Reading mutations in a minibinder against a PemK/MazF family toxin

The starting design is a 63-residue minibinder that lays two helices against a type II toxin-antitoxin system toxin of the PemK/MazF family, from the Terrabacteria group.

Target: MSIDIGGVYRVDFPNRGGGELYGPHYAVVLSDIDPGDHTLLVAPITSKKPGRKYRGGITLNTHKYQHHPRYDKCFVYIRKIQEVDSKRLTFDKVPRLSSDGQPLYDRNGRNLFYKKYTKIYQLDDTDLALLRNKIKQVIPFDW

Starting design: QLSKKEKKKLKKIRREIWDMLDTIMSILFYLKRKSDDEETVDEIEDLIQETNNLEIELDWVDF

The binder's first helix runs past target R70, R10, P24 and D12. Its second meets target F91, D92 and K93, then reaches a loop bearing H67 and H68. Every structure and binding verdict here comes from computation, not measurement. Each design mutates the baseline, the best design so far.

Design 1. F29A and R33Y alter the first helix, where F29 rests on target D12, P24 and T90, and R33 forms a salt bridge with D12. What is the predicted verdict on binding? Result: Unfavorable, much weaker. No reliable pose emerges. Losing a broad ring and a charge pair together may be too much, though their shares cannot be separated.

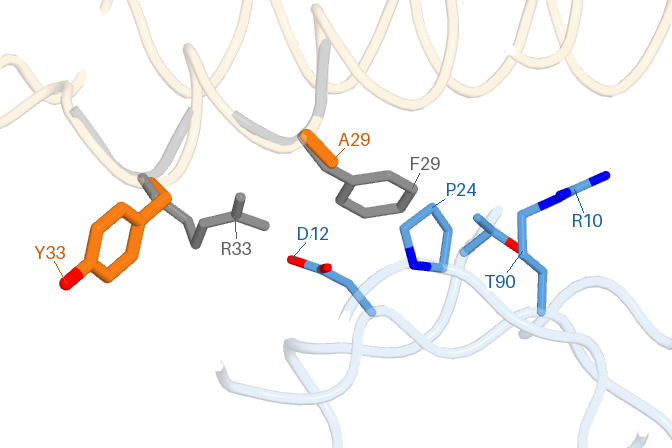
F29A and R33Y laid onto the earlier pose near target R10, D12, P24 and T90, with old side chains gray, new ones orange and target residues blue. Here and below, any dashes link polar atoms that lie close in one sampled model; the text goes by what most predictions agree on, which may be fewer bonds.

Design 2. R33K shortens the partner of target D12, and E45V replaces a second-helix glutamate lying against target F91. Would the modelled binder hold on more firmly? Result: No, less firmly. Its placement becomes uncertain. Lysine keeps the charge, so the cause may be its different geometry, or valine's short reach and poorer fit to a helix.

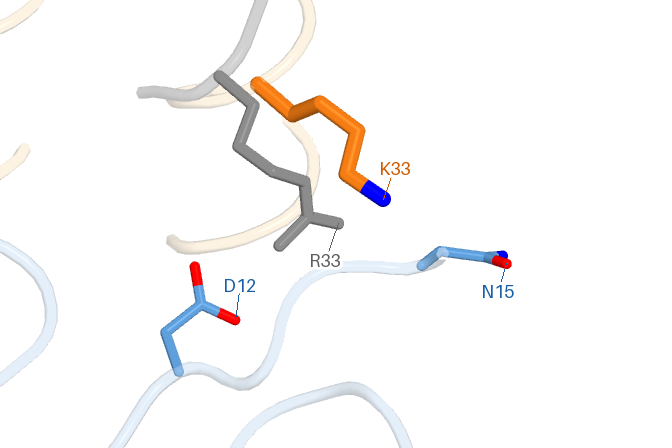
R33K beside target D12 and N15.

Design 3. R15H and W18Q change first-helix residues facing target R70, which R15 grazes and W18 leans on. What is the expected effect? Result: Binding is expected to improve, and both mutations enter the baseline. H15 now packs on R70, Q18 has no consistent contact, and binder R14 gains a hydrogen bond to target H68. A largely neutral ring may suit R70 better than another arginine, but neither mutation is tested alone.

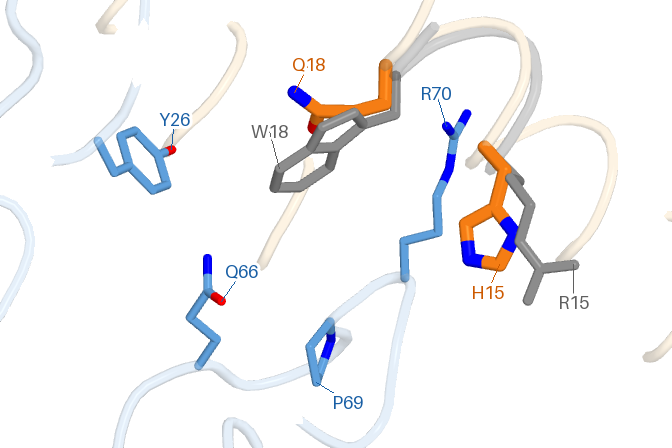
W18Q and R15H near target Y26, Q66, P69 and R70.

Design 4. H15Y enlarges the ring on target R70, while D62H replaces a tail aspartate hydrogen-bonded to target H68. Is predicted binding tighter, looser or the same? Result: Looser. Y15 still packs on R70 and adds a backbone hydrogen bond, but H62 only brushes H68. Binder D42 gains a salt bridge to target K93, and Q49 loses its bond to target D92. The lost hydrogen bonds may outweigh the gains.

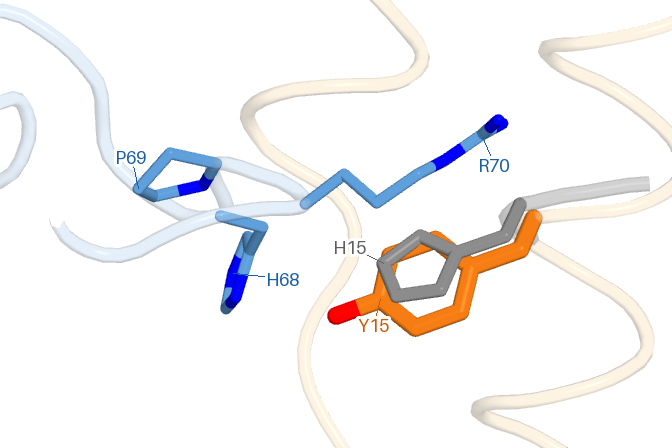
H15Y beside target H68, P69 and R70.

Design 5. F29Q makes the side chain on target D12, P24 and T90 polar. D59N neutralizes a second-helix residue that touches target Q66 and H67 and bonds to the backbone of H67 and H68. Is this variant predicted to bind more strongly than the baseline? Result: No, far more weakly. The complex cannot be modelled with confidence. Glutamine lacks a flat nonpolar face, and asparagine accepts hydrogen bonds less well than aspartate; either could matter.

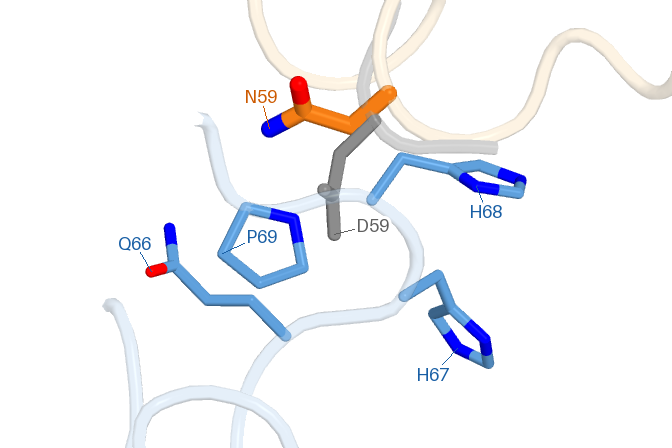
D59N laid onto the earlier pose near target Q66, H67, H68 and P69.

Design 6. H15K puts a flexible, positive chain in place of the ring against target R70. Does it reduce predicted affinity? Result: Yes, sharply. No dependable pose remains. Lost ring packing and repulsion from R70 are plausible causes, though the starting design docks with arginine here, so charge alone is an incomplete explanation.

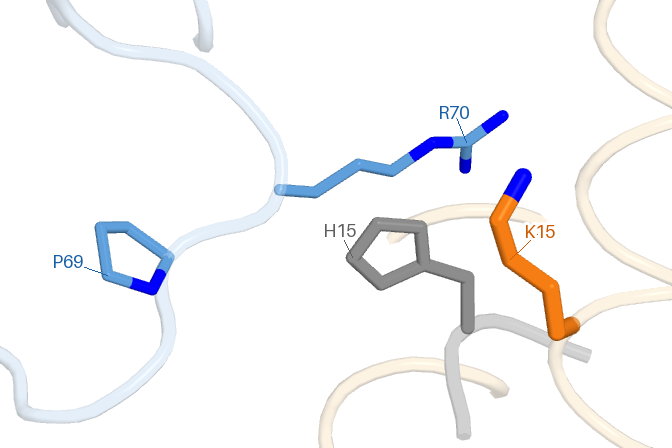
H15K beside target P69 and R70.

Design 7. F29R replaces the ring over target D12, P24 and T90, and D46Y removes a second-helix salt bridge to target K93. What is the computed verdict? Result: Unfavorable, much weaker binding. The binder finds no convincing position. Arginine could in principle pair with D12, but that may not repay the loss of both nonpolar packing and the K93 bridge.

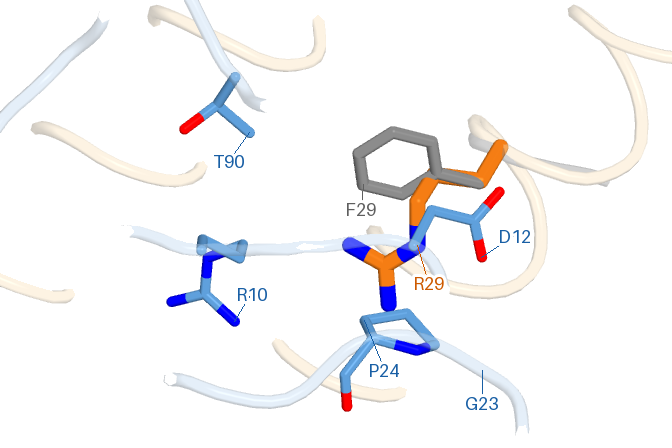
F29R laid onto the earlier pose near target R10, D12, G23, P24 and T90.

Design 8. E45Q removes the charge from the residue on target F91, and V61A trims a tail residue whose backbone bonds to target H68. Would the predicted grip be firmer? Result: No, less firm. Q45 touches both F91 and target K93, and A61 keeps its bond. Binder D42 even gains a salt bridge to K93, and D59 a backbone bond to H68. These contacts do not explain the decline.

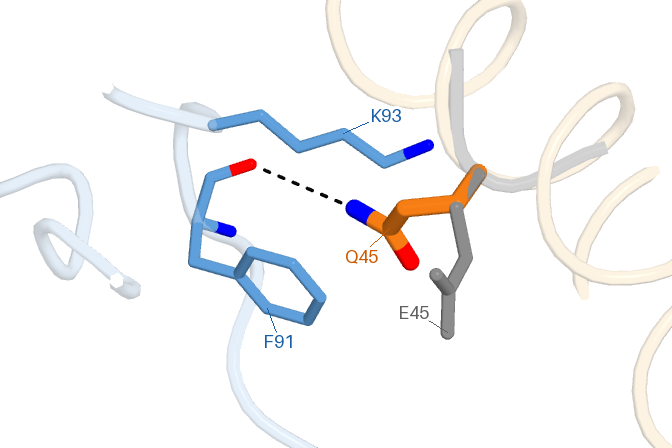
E45Q beside target F91 and K93.

Design 9. W60K replaces a tryptophan at the end of the second helix that rests against target H67. What effect is expected? Result: Binding is expected to strengthen, and K60 joins the baseline. The lysine only skims target H67 and H68, so new contacts do not account for the gain. Perhaps this edge of the interface accommodates a flexible, water-loving chain more easily than a bulky ring.

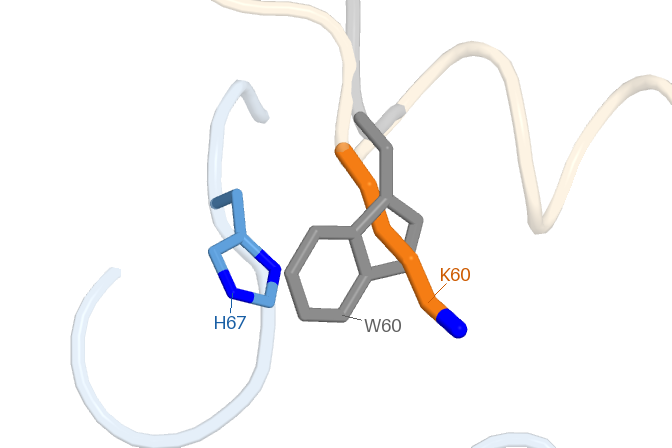
W60K beside target H67.

Design 10. F29Y adds a hydroxyl to the ring on target D12, P24 and T90, while R33G removes the side chain paired with D12. Tighter, looser or the same in the prediction? Result: Looser. Y29 stays on D12 and hydrogen-bonds to T90 but leaves P24, and G33 makes no lasting contact. Binder N53 loses its bond to target D92, and I56 its packing on target I120. The hydroxyl may shift the ring, or glycine may loosen the helix.

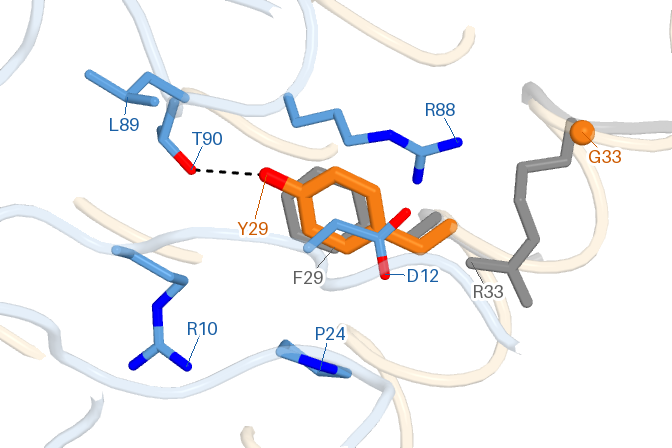
F29Y and R33G near target R10, D12, P24, R88, L89 and T90.

Design 11. M25L and N52V, one in each helix, change two neighbors of target R10: M25 packs against it and N52 hydrogen-bonds to it. Is this a stronger binder in the model? Result: Yes, stronger, and both mutations are carried forward. L25 stays on R10, while V52 settles against target T90. Binder Q49 trades its bonds to target D92 and K93 for bonds to T118 and the F91 backbone, and N53 loses its bond to D92. Compact nonpolar side chains may fit better here, though the credit belongs to the pair.

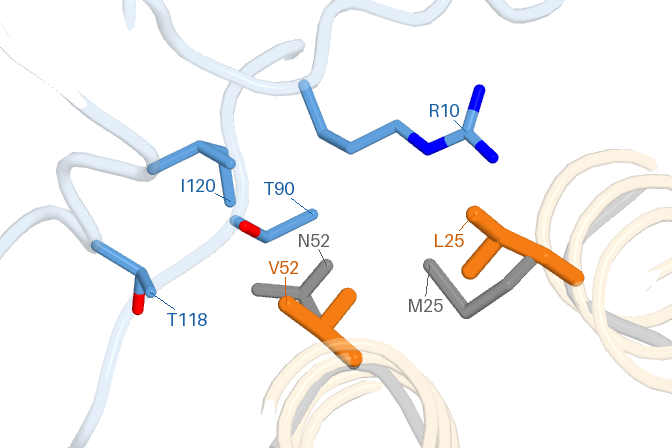
N52V and M25L near target R10, T90, T118 and I120.

Design 12. S26A changes a first-helix serine that now only grazes target P24, and V61I enlarges the tail residue backbone-bonded to target H68. Does predicted affinity fall? Result: No, it seems steady, and the baseline stays. Both contacts persist, probably because one is marginal and the other uses only the binder's backbone.

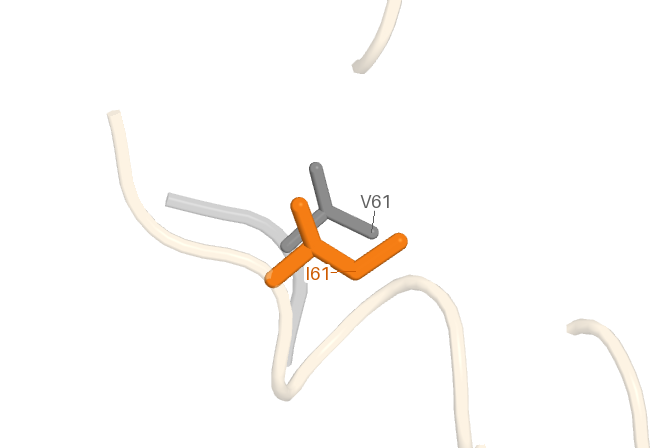
V61I, with no target residue close enough to be drawn.

Design 13. D59Y swaps in a large ring for the aspartate that touches target Q66 and bonds to the backbone of H67 and H68. What is the predicted verdict? Result: Unfavorable, weaker binding. The binder adopts a different pose, with Y59 on target P24. This suggests that the small carboxylate helps fix the binder against the histidine loop.

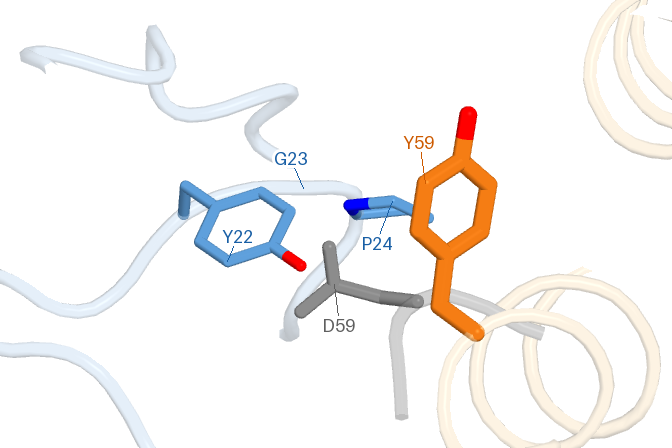
D59Y near target Y22, G23 and P24, with the old binder laid onto the new pose.

Design 14. V52F enlarges the second-helix side chain that sits against target T90. Would the computed hold be firmer? Result: No, far less firm. F52 reaches target R10, T90, T118 and I120, but binder F29 comes off target P24 and T90, Q18 loses a bond to the target H68 backbone, and R33 nears the like-charged target R88. The ring appears to crowd the site and displace the first helix.

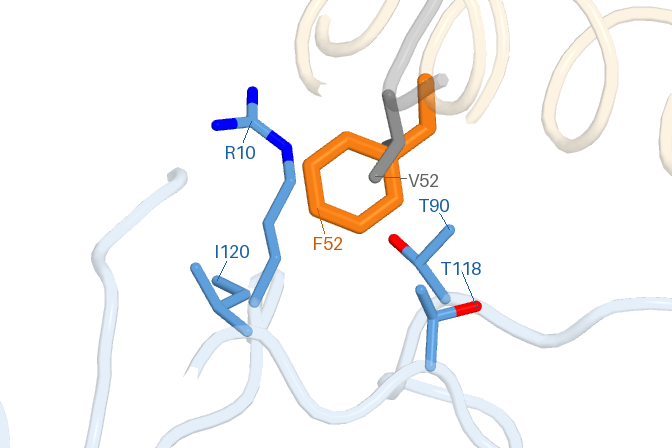
V52F among target R10, T90, T118 and I120.

Design 15. F29L puts an aliphatic side chain in place of the ring on target D12, P24 and T90, and K60F replaces the lysine skimming target H67 and H68. What is the expected effect? Result: Binding is expected to drop greatly. No trustworthy pose is found. Leucine may be too small to span the patch, and a ring at 60 may undo the benefit of W60K.

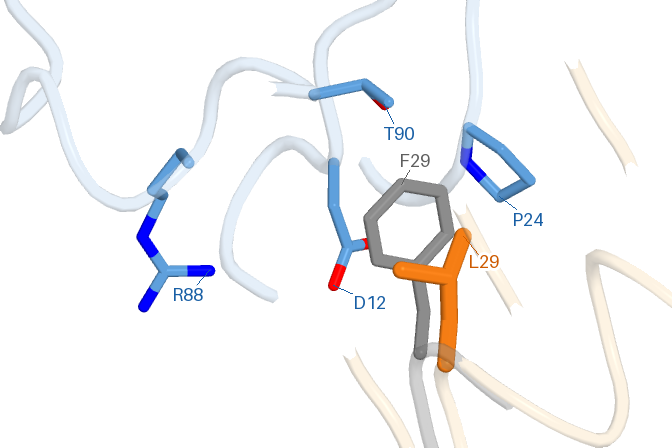
F29L near target D12, P24, R88 and T90.

Design 16. K32R changes a first-helix residue bonded to the target K87 backbone, and R33D reverses the charge paired with target D12. Is modelled binding tighter, looser or the same? Result: About the same, so the baseline stays. R32 keeps the bond and packs on K87 despite their like charges. D33 lies near the like-charged D12 but forms a salt bridge with target R88. Binder S26 gains packing on target P24, while F29 loses target T90 and E45 its bridge to target K93. Gains and losses appear to cancel.

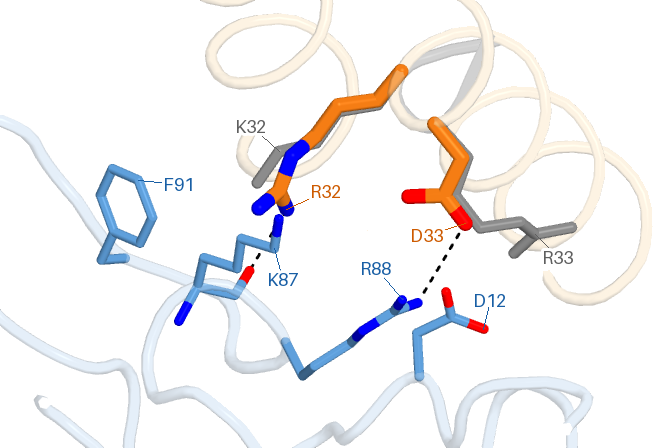
R33D and K32R near target D12, K87, R88 and F91.

The best design overall is Design 11, which carries R15H, W18Q, M25L, N52V and W60K. It has a confidently modelled interface and is predicted to bind far better than the start.

Final design: QLSKKEKKKLKKIRHEIQDMLDTILSILFYLKRKSDDEETVDEIEDLIQETVNLEIELDKVDF

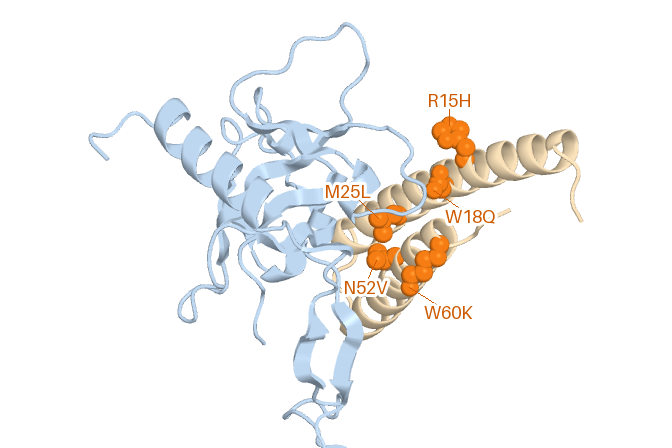
The whole final complex, with the target pale blue, the binder pale orange and side chains that differ from the start as orange spheres.

For this target, the predictions favor a compact nonpolar center: binder F29 over target D12, P24 and T90, L25 on target R10, and V52 on T90. Every design replacing F29 fares worse, though each carries a second mutation. Around that center, the favored design sets acids against the target's basic residues: D19 with R70, D22 and E55 with R10, and D42, E45 and D46 with K93. Binder H15 packs on target R70, while D59, D62 and the V61 backbone hold the target's histidine loop.

The predictions favor lysine over tryptophan at binder position 60 and tolerate modest changes at 26 and 61 together. Position 33 can switch its salt bridge from target D12 to R88, at least alongside K32R. The clearest things to avoid, each tested alone, are lysine at 15, phenylalanine at 52 and tyrosine at 59.